Target, a UspA domain protein from Chromobacteriaceae: MIETLTSPSSRVVAIKLRGTLHDVDYRTLEPLVEAALRDGKKARLYAQFDDFHGWDLHAVWDDMKFGTRHYADFERIAVVGDETWQEWMVKLVRPFTLASLRYFPSEETPAAWAWIHEEL

Starting design, a 67-residue minibinder: MSPAEKEAEVYKIHERAMFIIALLFMEMPSTFKTKGVKEGEKVFEKAFERGEKEAKKAREEEEAVLN

The two are predicted to dock like this:
Amino acid sequence: MIETLTSPSSRVVAIKLRGTLHDVDYRTLEPLVEAALRDGKKARLYAQFDDFHGWDLHAVWDDMKFGTRHYADFERIAVVGDETWQEWMVKLVRPFTLASLRYFPSEETPAAWAWIHEEL
Amino acid sequence: MSPAEKEAEVYKIHERAMFIIALLFMEMPSTFKTKGVKEGEKVFEKAFERGEKEAKKAREEEEAVLN
Repeated sequence: MIETLTSPSSRVVAIKLRGTLHDVDYRTLEPLVEAALRDGKKARLYAQFDDFHGWDLHAVWDDMKFGTRHYADFERIAVVGDETWQEWMVKLVRPFTLASLRYFPSEETPAAWAWIHEEL
Repeated sequence: MSPAEKEAEVYKIHERAMFIIALLFMEMPSTFKTKGVKEGEKVFEKAFERGEKEAKKAREEEEAVLN
């Protein structure tokens, strides 16, 4: 499940991911990204994991398509979580993105938020 | 190559890279849960090395297409 979080900047897509992601969650995500890109500037993504278990089969394919479609659309991505596999996920993804991608443990949530909104 | 053909080729390069990541994502949560942190890291260490090689290759292919 994806829940939208409020950001003071329209260029920031701020979301919380909980449980297992399904196909419908990616249909929720795409309009948010498109809105964040409408001024012709790159977006920033703040993704907070909260009891996050990963992706079902369809959601993995949606994630692949999302990443391909938006390969160059993000300049900063913050991932906030508490589990080691999430940190490894960030390590594996980092070489495949143009964005500055950073992982923050949950106790560093204020730092992640500040970094995502830096210079906005 | 036309600008449209270049764009399509760059899209395919990144699609292949994302497919590799998708396969890894299928296994990561359960591997770390069932094997623990140290064993999970060993399982994915080679995947990390392969990922760096594939990302470098993708960037080189993109550069060649755009030039």

The site was a largely helical, hydrophobic surface. Binder helix 1 lay across target M64, T68 and Y71 at one end, L92, V93 and F96 in the middle, and H53, W55 and W85 at the other end. Binder helix 2 ran alongside target W88, K91, P95 and F96. All structures and binding effects described here were computed, and none was measured.

Each step was compared with the parent, meaning the best design up to that point.

## Step 1: L24A, P29A, E41Y, E54K

With L24A, P29A, E41Y and E54K introduced into the starting binder, predicted affinity fell. In the parent, L24 had rested on target L92, P29 on target H53 and W85, E41 on target W88, and E54 on target F96. The alanines may have removed useful packing, but the variant could not be placed reliably and no single mutation could be blamed. None was kept.

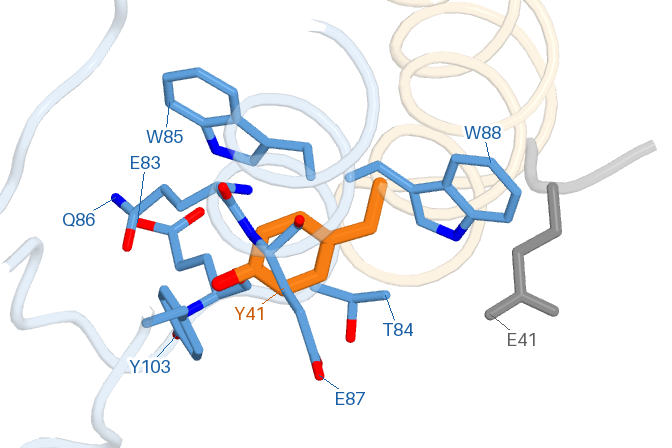
Binder E41Y, overlaid on the parent's pose near target T84, W85 and W88, with the old side chain in gray, the new one in orange and target residues in blue. Throughout, dashed lines are the polar contacts of just the one model drawn; the text follows the consensus of the predictions, so the two can differ.

## Step 2: M18Y, E45D

Predicted affinity fell when M18Y was paired with E45D, and the parent was retained. Binder M18 had lain against target M64, G67 and T68, whereas binder E45 only grazed target W88. A rigid tyrosine might fit beside the target glycine less well than a flexible methionine, although the new binding geometry was too uncertain to show this.

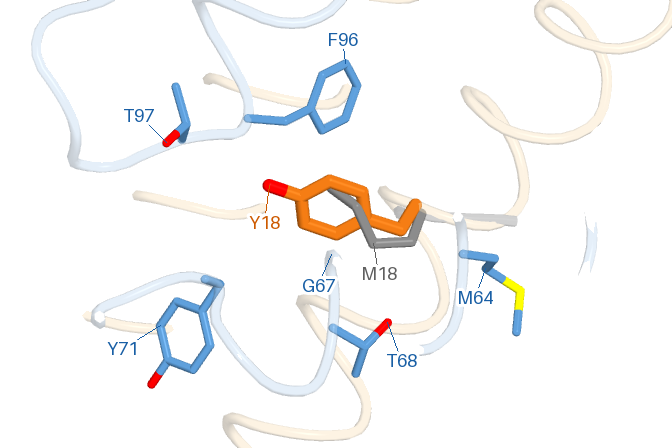
Binder M18Y among target M64, G67, T68, Y71 and F96.

## Step 3: M18V

The single mutation M18V lowered predicted affinity and was discarded. No dependable model of the complex emerged. Valine is shorter than methionine and less favorable in a helix, so it may have failed to reach target M64, G67 and T68. Together with step 2, this suggested a preference for a long, flexible side chain here.

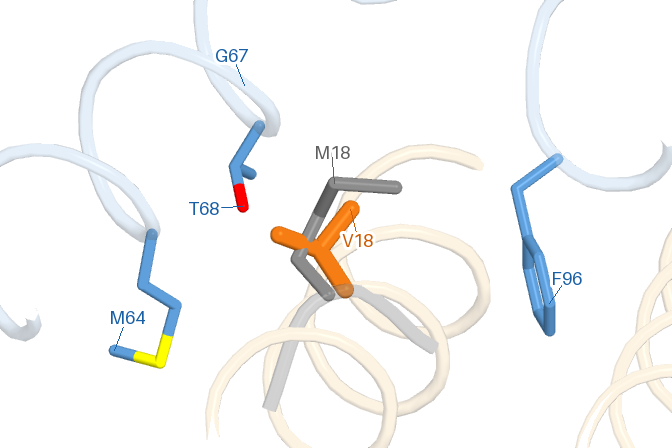
Binder M18V beside target M64, G67, T68 and F96.

## Step 4: M28W

M28W was tested alone, and predicted affinity fell. The parent's methionine had nestled among target W85, W88, M89 and L92. An indole ring may have been too bulky for a space already lined with large side chains, though its placement remained unresolved. Methionine was retained.

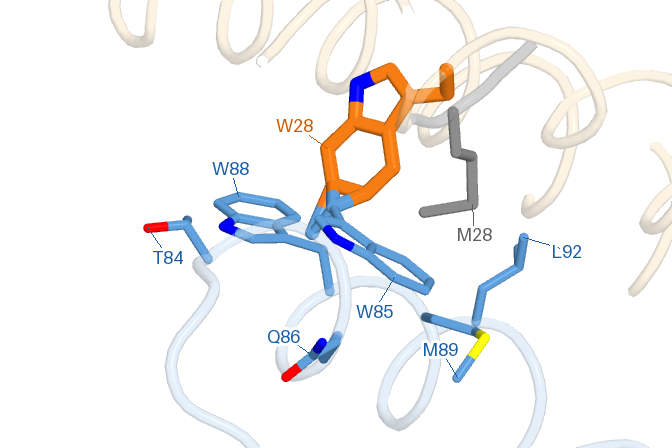
Binder M28W with target W85, W88, M89 and L92.

## Step 5: Y11Q, V37Y, F44I, E62I

Combining Y11Q, V37Y, F44I and E62I brought a fall in predicted affinity, so the parent stood. Binder Y11 had contacted target T68, binder V37 had met target T84, and binder F44 had brushed target W88 and L92. Binder E62 had formed a hydrogen bond to target Y71, which an isoleucine side chain cannot supply. That loss was one possible cause, but no trustworthy pose was available to examine.

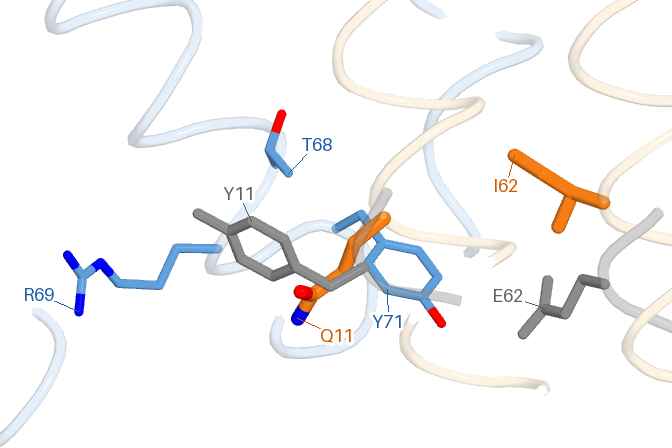
Binder Y11Q and E62I near target T68, R69 and Y71.

## Step 6: Y11R, H14T, A22I, F32I

For the set Y11R, H14T, A22I and F32I, predicted affinity fell, and the set was dropped. The rings of binder Y11 and H14 had leaned on target T68 and Y71, respectively, and that of binder F32 on target T84, W85 and W88. Binder A22 had been in marginal contact with target V60 and M64. Removing the flat rings plausibly cost packing at both ends of the site, although the variant's position was uncertain.

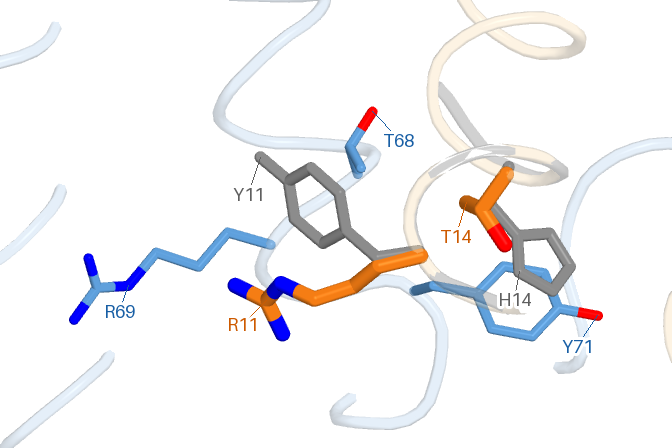
Binder Y11R and H14T, superimposed on the parent's pose, with target T68, R69 and Y71.

## Step 7: F44L

Predicted affinity fell with F44L alone, which was not carried forward. Binder F44 had made only glancing contact with target W88 and L92, and the leucine variant had no reliable pose. The contacts did not explain the result.

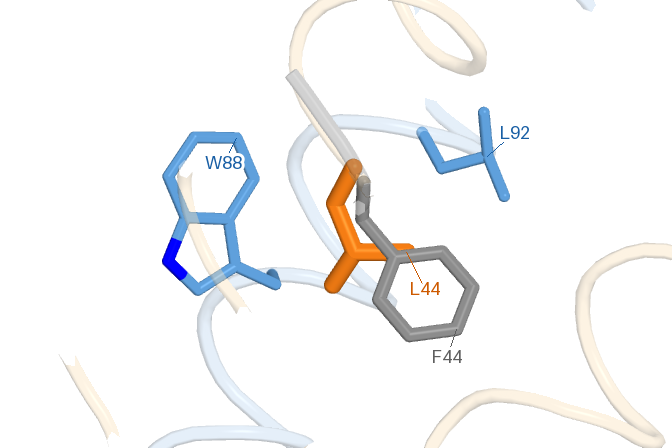
Binder F44L next to target W88 and L92.

## Step 8: Y11R, H14R, I21L, A22F

Helix 1 received Y11R, H14R, I21L and A22F, and predicted affinity dropped. In the parent, Y11 and H14 had covered target T68 and Y71, I21 had met target V93 and F96, and A22 had skimmed target V60 and M64. Repulsion between neighboring arginines or crowding by the phenylalanine could have contributed, but the complex was too poorly defined to tell. The parent was unchanged.

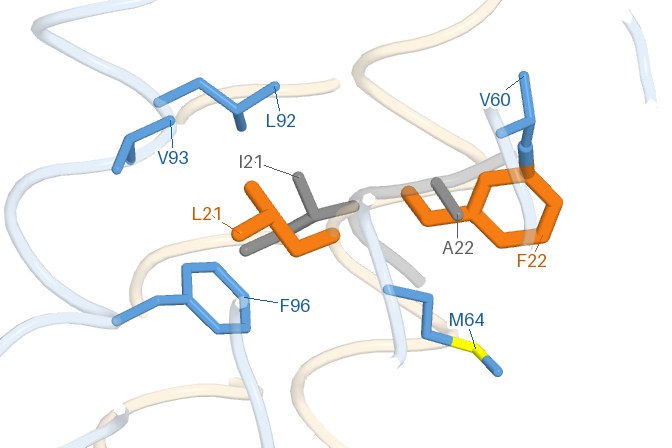
Binder I21L and A22F facing target V60, M64, L92, V93 and F96.

## Step 9: H14L, M28F

H14L and M28F together reduced predicted affinity and were set aside. They replaced the binder's histidine against target Y71 and its methionine among target W85, W88, M89 and L92. The new contacts could not be established. As in step 4, a rigid ring at position 28 may have fitted poorly, though H14L could also have been responsible.

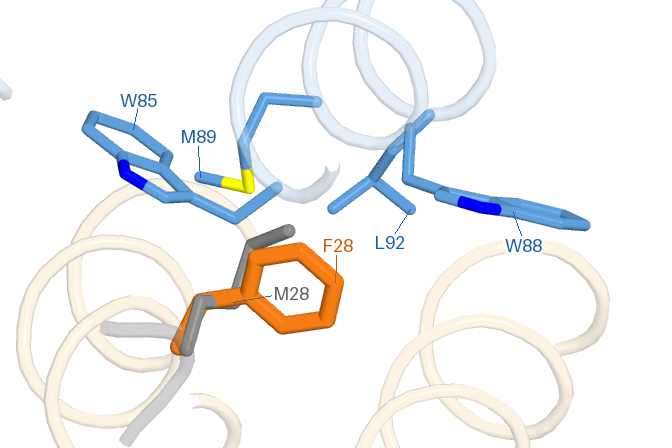
Binder M28F among target W85, W88, M89 and L92.

## Step 10: E15K, F19N, E41A, E45D

A variant carrying E15K, F19N, E41A and E45D fell in predicted affinity and was not adopted. Binder F19 had packed against target M64, and binder E41 against target W88, while binder E15 and E45 lay at the fringe of the interface. Smaller side chains at 19 and 41 may have left hydrophobic surface uncovered, but no firm pose was obtained to support this.

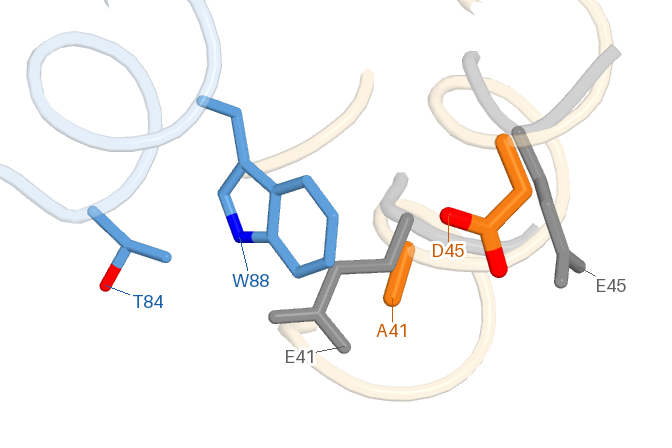
Binder E41A and E45D beside target T84 and W88.

## Step 11: P29F

With the single mutation P29F, predicted affinity rose sharply. The proline had touched target H53 and W85. Phenylalanine kept those contacts and extended to G54 and W55 in the target loop. Its ring probably filled space between the target's aromatic side chains, and removing a proline may also have steadied helix 1.

Elsewhere, binder K33 gained a salt bridge to target E83, and binder F25 and V37 reached target W85 and W88, respectively. Binder F25, M26 and M28 lost their respective contacts with target V93, L57 and M89. This variant became the parent.

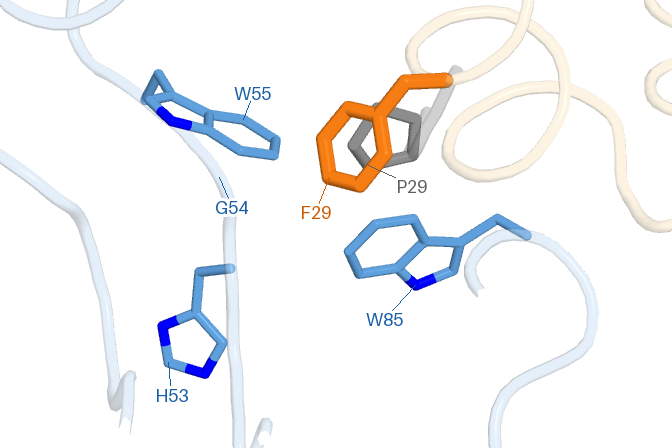
Binder P29F with target H53, G54, W55 and W85.

## Step 12: A47T, R59I

Adding A47T and R59I made predicted affinity fall steeply, and neither was kept. Binder A47 had scarcely reached target L92, but binder R59 had made a hydrogen bond to the backbone of target P95. The isoleucine side chain cannot donate such a bond, making this a plausible cause. The mutations were not tested separately, however, and the variant could not be positioned with confidence.

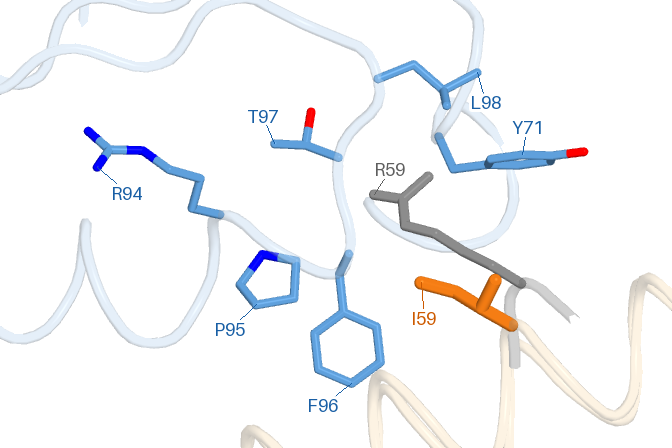
Binder R59I near target R94, P95, F96 and T97.

## Step 13: I21L, F44A

Predicted affinity rose with I21L and F44A, and both were carried forward. In the parent, I21 had contacted target L92 and F96, and leucine additionally reached target V93. Alanine at 44 stayed against target W88 but gave up the phenylalanine's contact with target K91. Binder M28 and F32 regained target M89 and T84, respectively, while binder V37 and E54 lost target W88 and F96.

Leucine may have fitted the central hydrophobic patch better, but the credit could not be assigned. I21L and other replacements of F44 had appeared in unsuccessful variants of the starting design, so their effects may have depended on the surrounding sequence.

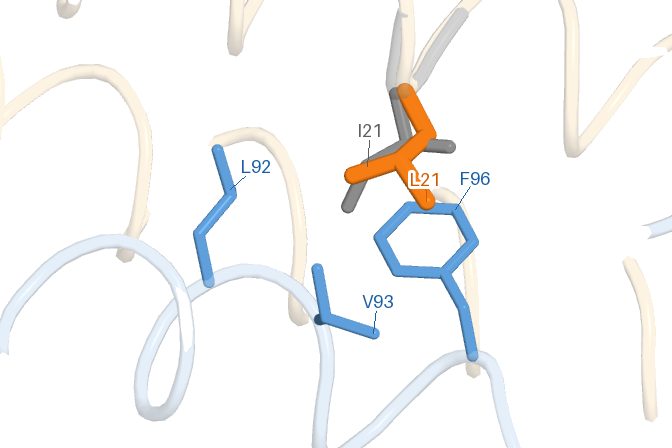
Binder I21L against target L92, V93 and F96.

## Step 14: E45K

E45K left predicted affinity essentially unchanged, and the parent was retained. Glutamate and lysine both lay against target W88. This suggested that the contact relied on the hydrocarbon part of the side chain, with little regard to the charge at its tip.

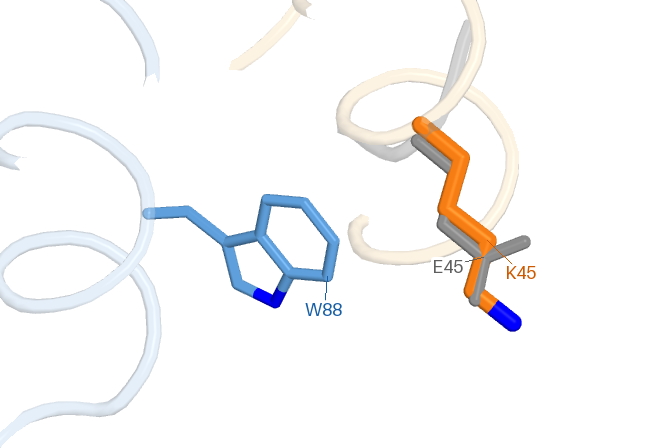
Binder E45K alongside target W88.

## Step 15: E15Q, L21F, F48M, A55I

E15Q, L21F, F48M and A55I together produced a large fall in predicted affinity and were rejected. Binder Q15 remained peripheral, F21 kept the contacts with target L92, V93 and F96, and I55 kept those with target P95 and F96. Binder M48 met target W88 and L92 as well as K91, the phenylalanine's partner. These contacts did not account for the fall, although extra bulk at 21 and 55 might have strained the fit around target F96.

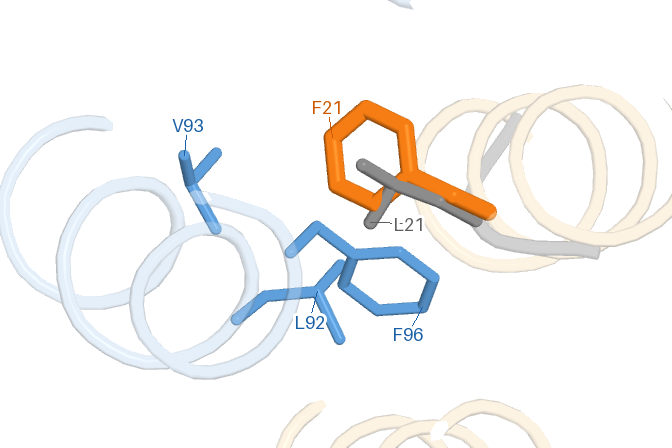
Binder L21F with target L92, V93 and F96.

## Step 16: A22T, F25N, E45A, F48V

When A22T, F25N, E45A and F48V were combined, predicted affinity rose, and all were kept. Binder T22 remained on target M64, and binder A45 on target W88. Binder F25 had contacted target W55, W85 and M89, whereas the smaller asparagine met M89 and L92. Binder V48 added target W88 and L92 to the existing contact with K91.

Binder E15, M26 and M28 also gained packing against target T68, W55 and L92, respectively, while binder F19 left target M64. Smaller side chains at 25, 45 and 48 may have let the helices settle more snugly, but no mutation's contribution was isolated.

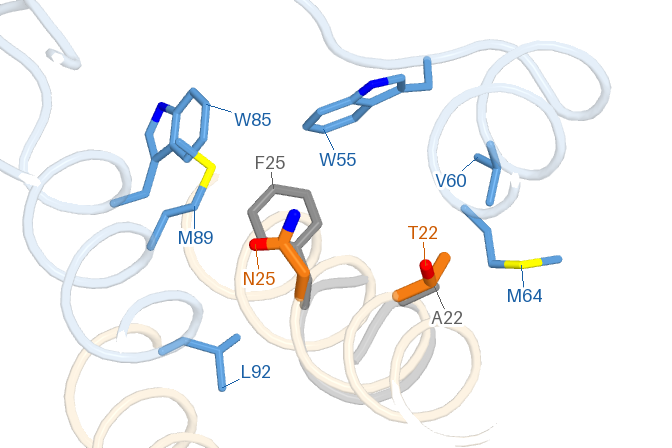
Binder F25N and A22T among target W55, V60, M64, W85, M89 and L92.

## The resulting design

The step 16 variant was the best overall, with predicted affinity far above that of the start and a confidently modelled interface. It carried I21L, A22T, F25N, P29F, F44A, E45A and F48V.

Final sequence: MSPAEKEAEVYKIHERAMFILTLLNMEMFSTFKTKGVKEGEKVAAKAVERGEKEAKKAREEEEAVLN

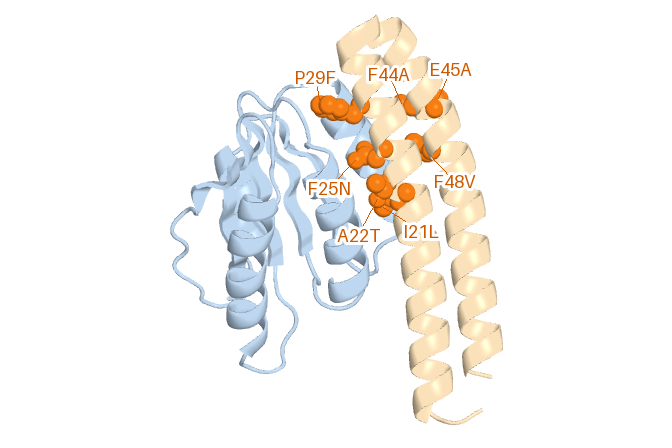
The whole final complex, with the target in pale blue, the binder in pale orange and side chains that differ from the start as orange spheres.

The predictions favored a mostly hydrophobic face on binder helix 1. The clearest preference was for phenylalanine over proline at 29, spanning the target's F52 to W55 loop and W85. Flexible methionines suited position 18, against target M64, G67 and T68, and position 28, against target W88, M89 and L92. The best design also placed leucine at 21 on target L92, V93 and F96, phenylalanine at 32 on target T84, W85 and W88, and lysine at 33 opposite target E83.

On helix 2, the favored arrangement kept the hydrogen bond from binder R59 to the target P95 backbone and included another from binder E41 to target W88. Small side chains at 44, 45 and 48 around that tryptophan, like asparagine at 25, were favored only as parts of combinations, and the charge at 45 mattered little. The predictions argued directly against valine at 18, tryptophan at 28 and leucine at 44 in the starting design. Less directly, they disfavored tyrosine at 18, phenylalanine at 28, added bulk at 21 and 55, and loss of the arginine at 59.